Client: The site on this indole-3-glycerol-phosphate synthase mixes greasy side chains with charged ones, so a binder has to cover hydrophobic surface while accommodating the polar groups around it. How does a 74-residue minibinder manage that?

The target is: MSASARNRREQAFPLEKMRLLNHDAPPPRRLDLRGPARISATVTDQDAAAIYVVPSCPVDILDARVETEKPVICWEPAVSEYHVWEARVYGADAVLIGARCALFDELYELIENLGMKPIIEVRNERDALGAVAQRARLVHVQMSRYPAESLAPGTVTIARPGLPADVVLVPRPAP

The starting binder is: MNVEAVVRALDEEGLSEPELAVYIAAAYNVLDYLISESGDEEELARLRSDKRRVLPVRRRFRRNRRRRERRRRR

The two are predicted to dock like this:
């Protein structure tokens, strides 16, 4: 989603109202990824432990929520407090954060306080070291060489097919 | 969250499109959760009725969003 569009939505429904609306919101669906497991972009994937959504707008999260009873992951790294609250309102049960995001501590704590699962985006070894320092438990690794020796014991890894990982990230089939 | 108040806001308030989308999402997720947790058939009947009232508003929002996206791409 673009930063411009997010700013316009925040102007129309400010953070304070978003927090108030979420104060009595239901808990997220439980997401327990211990592996081996799959997470899938296909809402009808019966074997998936969770469905992930790459949103072009936040309604895309709700659309997935309507079509599956599985946990729904917002597959867009959060960059602000508003993004996390917005994802929760639309029904996300997990949210991504970049391992070296400037607001990492604030966003990680907020995601957990809302009962969601933070998933840490790890693109390189520097990100892996950051994820260890932040005690991340669930990471998405993008590289062919896993930073396994740089990750804390017990960390659950998510990766695209073909890479070693505890959880396989199953993309939408190509047209 | 007061489900009745949210449903009333969806039907009667002059909400902007972003506000409407937030309330639609919130209402749906509360109703979905309460249904999953209920063991009372009278409560389930009420909750399912409320949930059905939210779906038509969601469809309207999705259609309007698609129209706005097409205009922006011009």
């Amino acid at each position: 989603m673009s930063a411009s569009a997010r700013n316009r939505r925040e102007q129309a429904f400010p953070l304070e109202k978003m927090r108030l609306l979420n104060h009595d919101a239901p808990p997220p669906r439980r997401l327990d990824l211990r592996g081996p497991a799959r997470i899938s972009a296909t809402v009808t994937d019966q074997d998936a432990a969770a469905i992930y959504v790459v949103p072009s707008c936040p309604v895309d999260i709700l659309d997935a929520r309507v079509e599956t009873e599985k946990p729904v992951i917002c597959w867009e790294p959060a960059v602000s407090e508003y993004h996390v609250w917005e994802a929760r309102v639309y029904g996300a049960d997990a949210v991504l954060i970049g391992a070296r995001c400037a607001l990492f501590d604030e966003l990680y704590e907020l995601i957990e306080n809302l009962g969601m699962k933070p998933i840490i985006e790890v693109r390189n070894e520097r990100d892996a070291l950051g994820a260890v320092a932040q005690r991340a438990r669930l990471v998405h690794v993008q590289m062919s060489r896993y930073p396994a020796e740089s990750l804390a014991p017990g960390t659950v890894t998510i990766a695209r097919p073909g890479l070693p990982a505890d959880v396989v990230l199953v993309p939408r089939p190509a047209p | 969250m007061n489900v009745e108040a949210v449903v009333r806001a969806l039907d009667e308030e002059g909400l902007s499109e972003p506000e409407l989308a937030v309330y639609i999402a919130a209402a749906y997720n509360v109703l979905d959760y309460l249904i999953s947790e209920s063991g009372d058939e009278e409560e389930l009947a009420r909750l399912r009725s409320d949930k059905r009232r939210v779906l038509p508003v969601r469809r309207r929002f999705r259609r309007n969003r698609r129209r706005r996206e097409r205009r922006r791409r011009r």

Consultant: It lays its second helix across target Phe13, Leu21, Pro26 and Tyr90, while its third helix meets target Val59, Leu62 and Asp63. All structures and binding effects here are computed predictions, and none is a bench measurement. Each step is compared with the incumbent, the best design so far.

Client: What comes of phenylalanine in place of Glu19 and methionine in place of Tyr23, both in the binder's second helix?

Consultant: The pair ties with the starting design in silico, so neither is kept. Both positions still touch target Phe13, but position 19 gives up its salt bridge to target Lys17, and position 23 loses target Leu21.

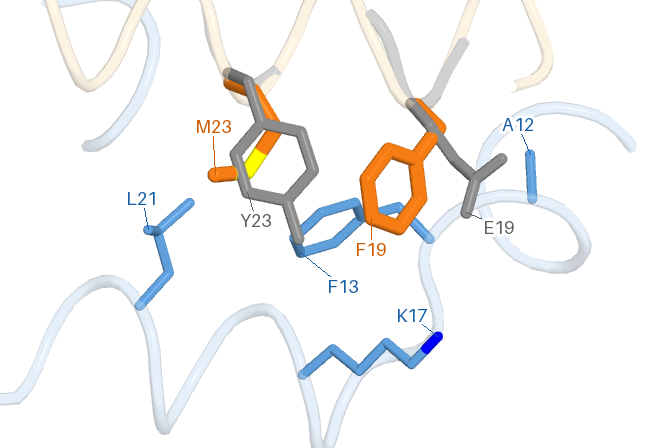
Phenylalanine in place of Glu19 and methionine in place of Tyr23, with old side chains gray, new ones orange, and target residues, including Phe13, Lys17 and Leu21, blue. Dashes in these pictures mark polar contacts in a single prediction; a bond that most other predictions lack is treated as absent in the text.

Client: And tyrosine in place of Phe61, in the third helix?

Consultant: The predicted result is level, and Phe61 stays. Either ring rests against target Val59, and the added hydroxyl finds no partner.

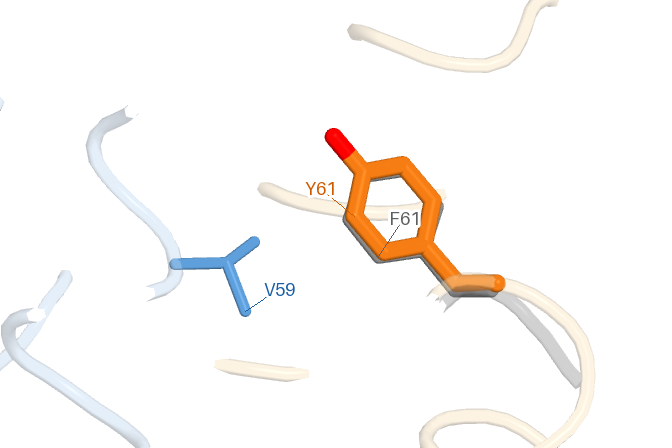
Tyrosine in place of Phe61, beside target Val59.

Client: What about threonine in place of Val22, in the second helix, with tyrosine in place of Arg58, in the third?

Consultant: This design outperforms the incumbent by a wide margin in silico and replaces it. Thr22 keeps valine's contacts with target Phe13 and Met18 and its backbone hydrogen bond to target Tyr90, adding another hydrogen bond to that tyrosine. Tyr58 lies against target Leu62 and Val66, as arginine does, and trades a salt bridge with target Asp63 for a hydrogen bond. The backbone of binder Met1 also bonds to target Asp24. A ring may suit the hydrophobic patch better than arginine, but neither mutation is tested alone.

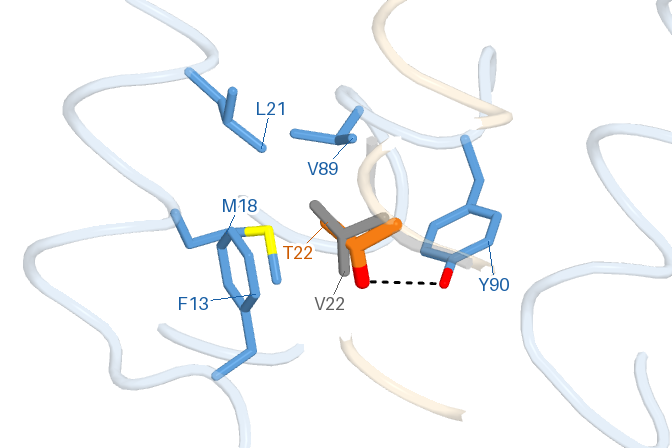
Threonine in place of Val22, among target Phe13, Met18 and Tyr90.

Client: How does serine in place of Ala21, in the second helix, fare?

Consultant: It matches the incumbent in silico and is set aside. A nonpolar contact with target Tyr90 becomes a hydrogen bond, apparently an even trade.

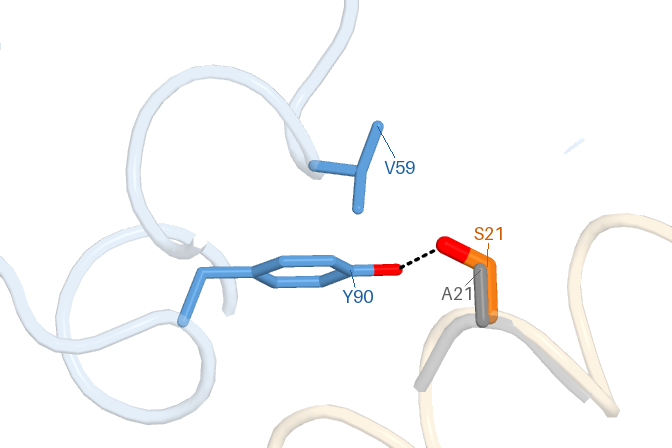
Serine in place of Ala21, with target Val59 and Tyr90.

Client: Further along that helix, what of asparagine in place of Ala25 and tryptophan in place of Tyr28?

Consultant: Together they underperform badly in silico and are dropped. Binder Ala25 nestles against target Leu62, Val89 and Tyr90, whereas Asn25 meets target Pro26 and hydrogen-bonds to target Arg65. Trp28 keeps target Val66 but loses Leu62. The whole binder shifts, and its Met1 leaves target Leu21 and Asp24. Extra bulk at either position may prevent the helix from seating.

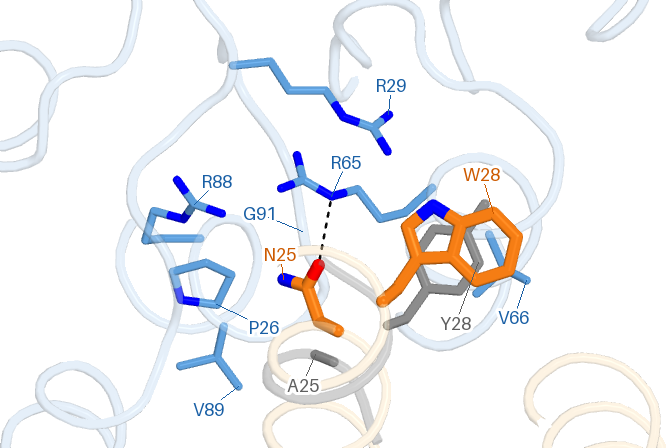
Asparagine in place of Ala25 and tryptophan in place of Tyr28, near target Pro26, Arg65 and Val66, with the old binder overlaid on the new pose.

Client: What does aspartate in place of Glu19 do?

Consultant: In silico it underperforms severely, so Glu19 remains. Aspartate retains both the contact with target Phe13 and the salt bridge to target Lys17, though binder Pro18 loses target Arg9. The contacts don't explain so large a drop.

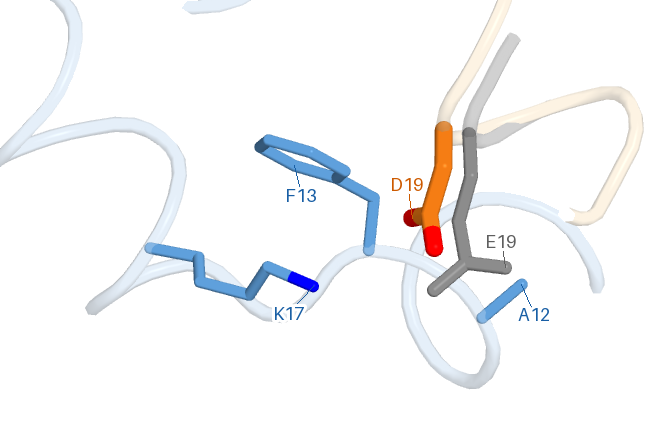
Aspartate in place of Glu19, beside target Phe13 and Lys17.

Client: Suppose we have tryptophan in place of Tyr33, in the second helix, and lysine in place of Arg62, in the third?

Consultant: The prediction hardly moves, and the incumbent stands. Tryptophan covers target Pro26 and Pro27 as tyrosine does, while lysine touches target Asp63 without arginine's salt bridge.

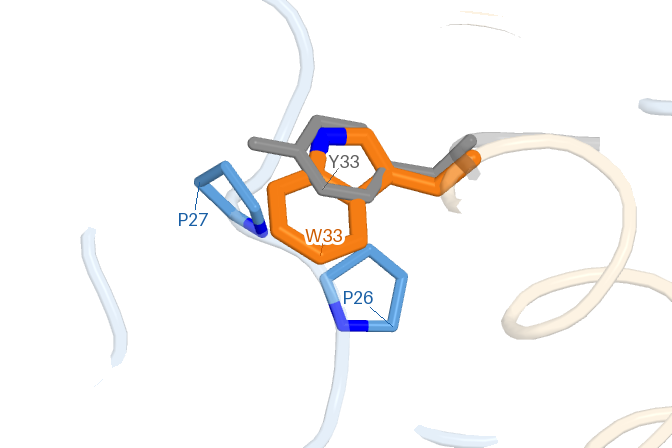
Tryptophan in place of Tyr33, with target Pro26 and Pro27.

Client: And leucine in place of Phe61?

Consultant: That step is a computed draw and is not carried forward. Leucine loses the ring's contact with target Val59 and finds no lasting substitute, suggesting that this contact contributes little.

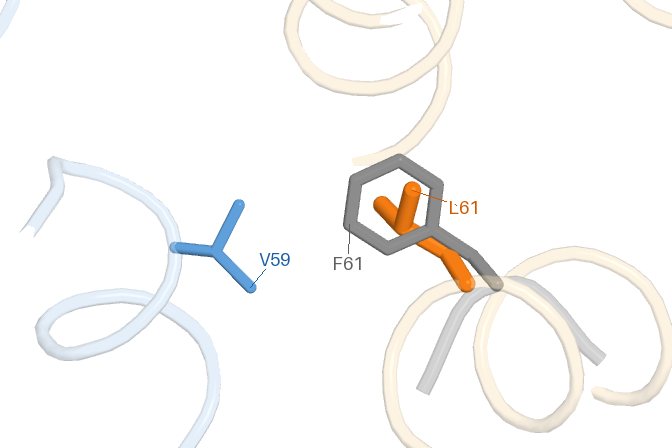
Leucine in place of Phe61, near target Val59.

Client: What about tyrosine in place of Pro18 and methionine in place of Tyr33, toward opposite ends of the second helix?

Consultant: They come out even with the incumbent in silico, and neither is adopted. Pro18 touches target Arg9 and Ala12; Tyr18 touches target Arg9, Phe13 and Tyr90 and hydrogen-bonds to target Tyr82 and Glu86. Met33 keeps target Pro26 and exchanges Pro27 for Pro28. Losses elsewhere, including binder Glu19's salt bridge, may offset the gains.

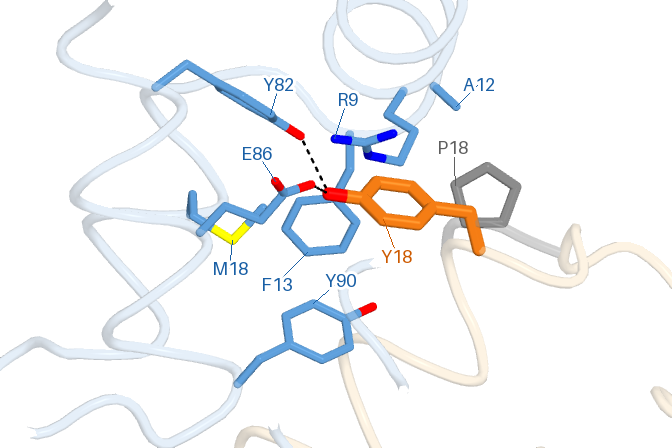
Tyrosine in place of Pro18, among target Arg9, Phe13, Tyr82, Glu86 and Tyr90.

Client: How about proline in place of Ala21 with phenylalanine in place of Tyr33?

Consultant: This pair underperforms in silico and is discarded. Position 21 still meets target Tyr90, and position 33 target Pro26 and Pro27, but binder Pro18 loses target Arg9. Proline lacks a backbone amide hydrogen and may disturb the helix, although this step cannot separate the mutations.

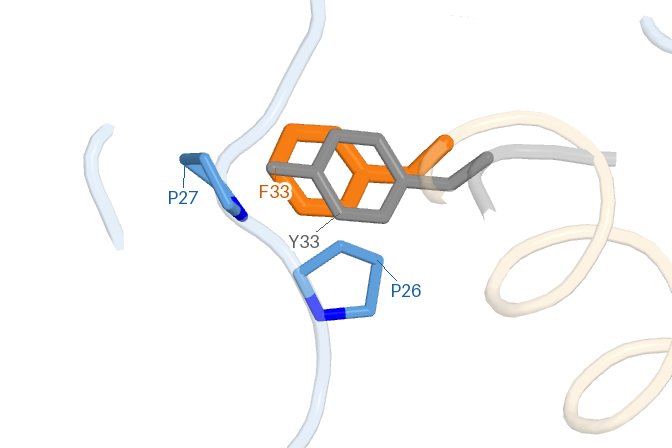
Phenylalanine in place of Tyr33, beside target Pro26 and Pro27.

Client: What happens with glutamine in place of Asn29, in the second helix?

Consultant: It underperforms heavily in silico, so Asn29 stays. Asparagine hydrogen-bonds to the backbone of target Val89 and Tyr90. Glutamine keeps the Val89 bond but swaps Tyr90 for target Arg88, and binder Met1 loses its bond to target Asp24. The extra methylene probably carries the amide beyond the spot where it fits the target's backbone.

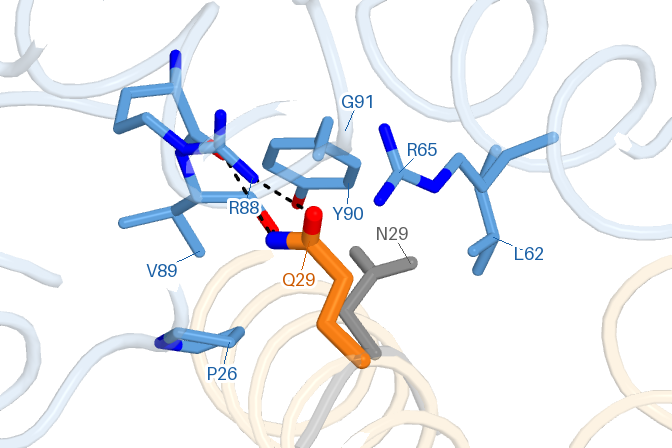
Glutamine in place of Asn29, with target Arg88, Val89 and Tyr90.

Client: And lysine in place of Ser16, in a loop, with isoleucine in place of Thr22?

Consultant: No clear difference emerges in silico, and the incumbent holds. Ser16 only grazes target Ala12, and lysine has no stable partner. Ile22 sits against target Phe13, Met18 and Tyr90 without threonine's hydrogen bonds, so those may be dispensable, though a new salt bridge from binder Asp32 to target Arg65 could be compensating.

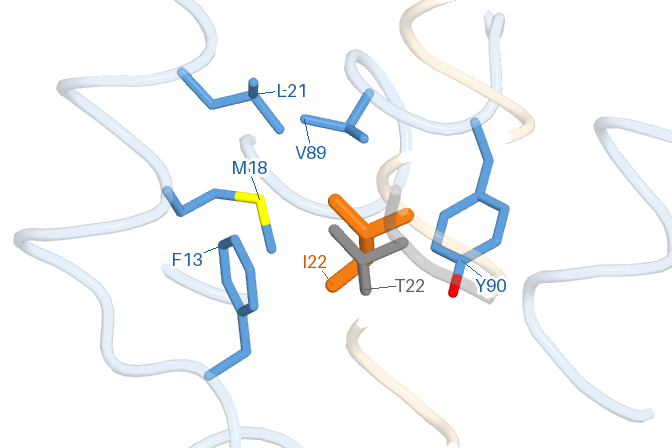
Isoleucine in place of Thr22, among target Phe13, Met18 and Tyr90.

Client: What of histidine in place of Asp32, in the second helix?

Consultant: Histidine outperforms aspartate in silico, giving a new incumbent. Asp32 forms a salt bridge with target Arg29 but sits near the negatively charged target Glu69. His32 gives up the bridge and hydrogen-bonds to Glu69. Turning a repulsion into a bond plausibly outweighs the lost ion pair.

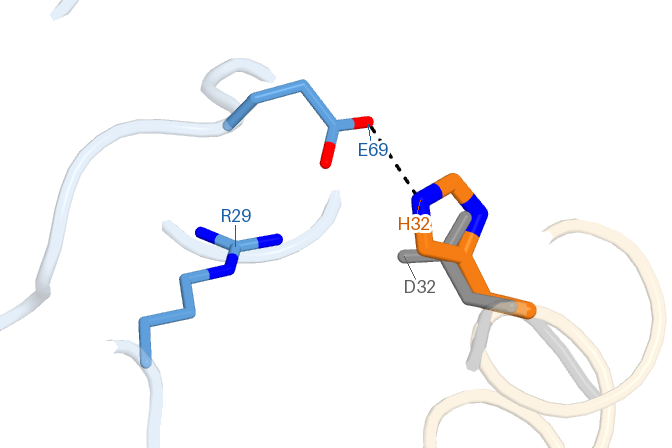
Histidine in place of Asp32, with target Arg29 and Glu69.

Client: What follows from glutamate in place of Pro18, with leucine in place of Arg65 in the binder's third helix?

Consultant: The combination underperforms in silico, and neither mutation is kept. Binder Arg65 forms salt bridges with target Asp60 and Asp63, which leucine cannot, although it touches target Cys57, Pro58 and Val59. Glu18 keeps target Ala12 but loses Arg9, and binder Ala21 and Thr22 lose their hold on target Tyr90. Removing a positive charge from an acidic patch may be costly, but either mutation could be responsible.

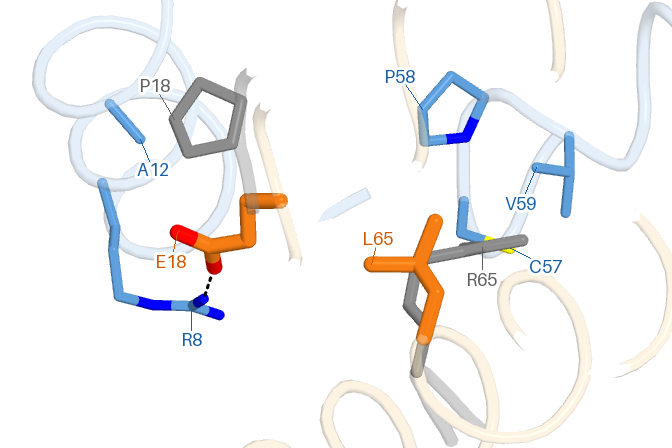
Leucine in place of Arg65 and glutamate in place of Pro18, near target Ala12, Cys57, Pro58 and Val59, with the old binder overlaid on the new pose.

Client: With His32 now in the incumbent, how does tyrosine in place of Phe61 do?

Consultant: Again it ties in silico and is left out. Both rings contact only target Val59.

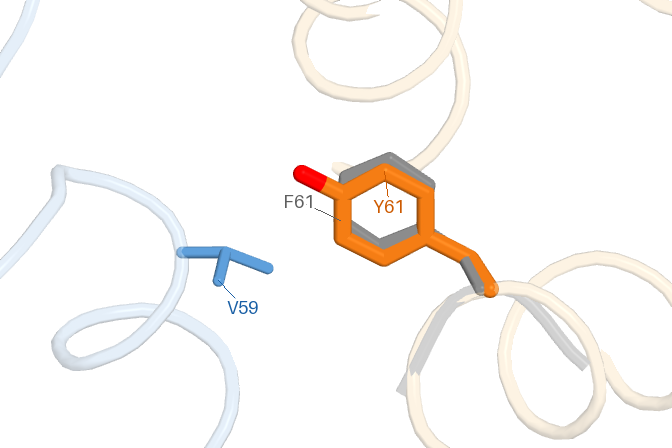
Tyrosine in place of Phe61, next to target Val59.

Client: And serine in place of Ala21 together with methionine in place of Val30, both in the second helix?

Consultant: This pair outperforms the incumbent in silico, and both mutations carry forward. Ser21 again replaces a nonpolar contact with a hydrogen bond to target Tyr90. Val30 merely brushes target Asp24, Ala25 and Pro26, whereas the longer methionine settles against Asp24. Since serine alone ties in an earlier step, methionine's reach is the likelier cause, though the two may cooperate.

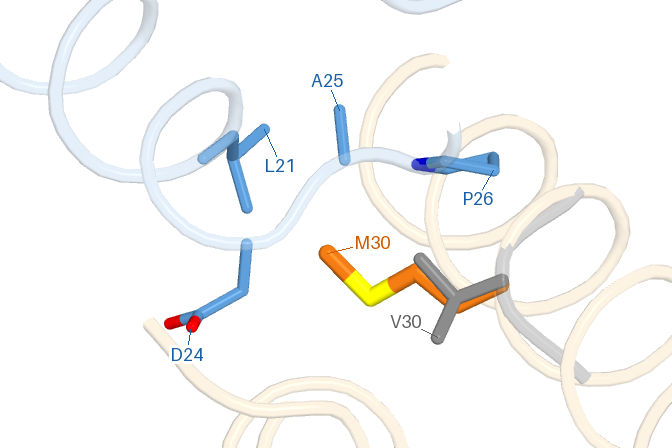
Methionine in place of Val30, with target Leu21, Asp24, Ala25 and Pro26.

Client: What about alanine in place of Ser21, with tyrosine in place of Phe61?

Consultant: The computed result is about the same, so Ser21 and Phe61 remain. Alanine touches target Tyr90 without the hydrogen bond, and either ring meets target Val59. This too suggests that serine's hydroxyl matters little.

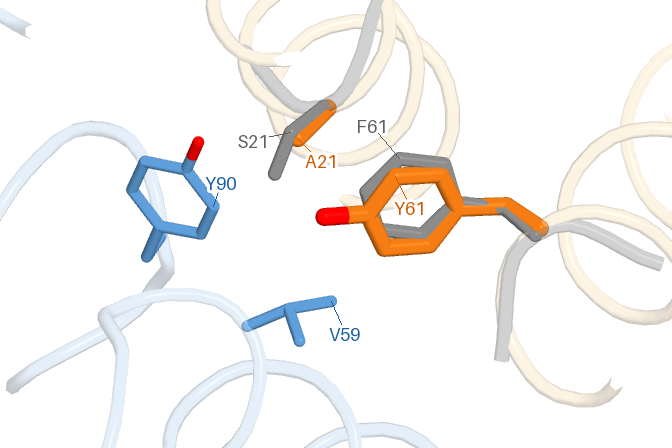
Alanine in place of Ser21 and tyrosine in place of Phe61, with target Val59 and Tyr90.

Client: How does leucine in place of Tyr23 fare?

Consultant: It draws level in silico and is not adopted. Like methionine at this position, leucine keeps target Phe13 and loses target Leu21, with no evident penalty.

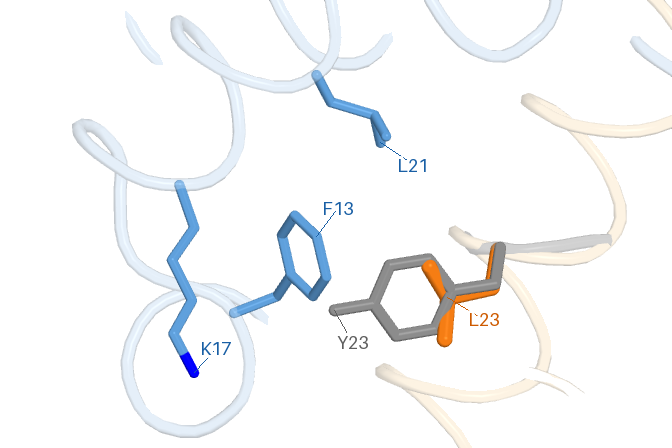
Leucine in place of Tyr23, near target Phe13, Lys17 and Leu21.

Client: Which design comes out best overall?

Consultant: The one carrying Ser21, Thr22, Met30, His32 and Tyr58. It far outperforms the starting design in silico, and its interface is predicted with confidence.

Its sequence is: MNVEAVVRALDEEGLSEPELSTYIAAAYNMLHYLISESGDEEELARLRSDKRRVLPVYRRFRRNRRRRERRRRR

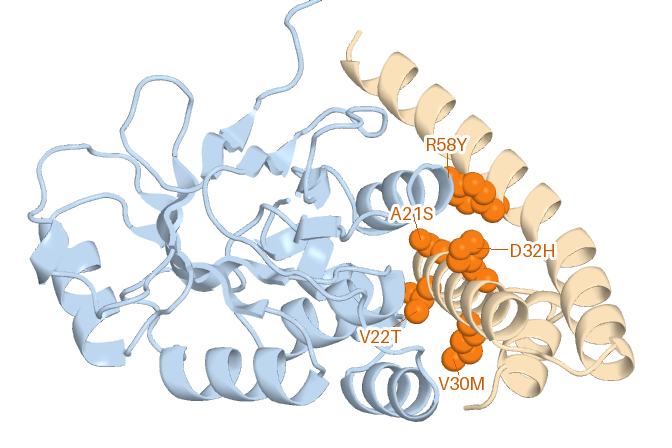
The whole final complex, with the target pale blue, the binder pale orange, and side chains that differ from the start as orange spheres.

Client: So what does this target want from a binder?

Consultant: The predictions favor a closely seated second helix, with Glu19 beside target Phe13 and Lys17, a branched threonine or isoleucine at 22 against target Phe13 and Met18, a small Ala25 at target Tyr90, and Asn29 bonding to the backbone of target Val89 and Tyr90. They favor tyrosines at 28 and 58 over target Leu62 and Val66, histidine rather than aspartate at 32 near target Glu69, and probably methionine at 30 and arginine at 65, the latter facing target Asp60 and Asp63. Binder positions 23 and 61 tolerate other hydrophobic side chains, 33 accepts tryptophan or methionine, and 21 takes alanine or serine.

The predictions argue most directly against shortening Glu19 or lengthening Asn29, where a single methylene makes a large difference. On the weaker evidence of paired mutations, they also discourage added bulk at 25 and 28, proline at 21 with phenylalanine at 33, and glutamate at 18 with leucine at 65.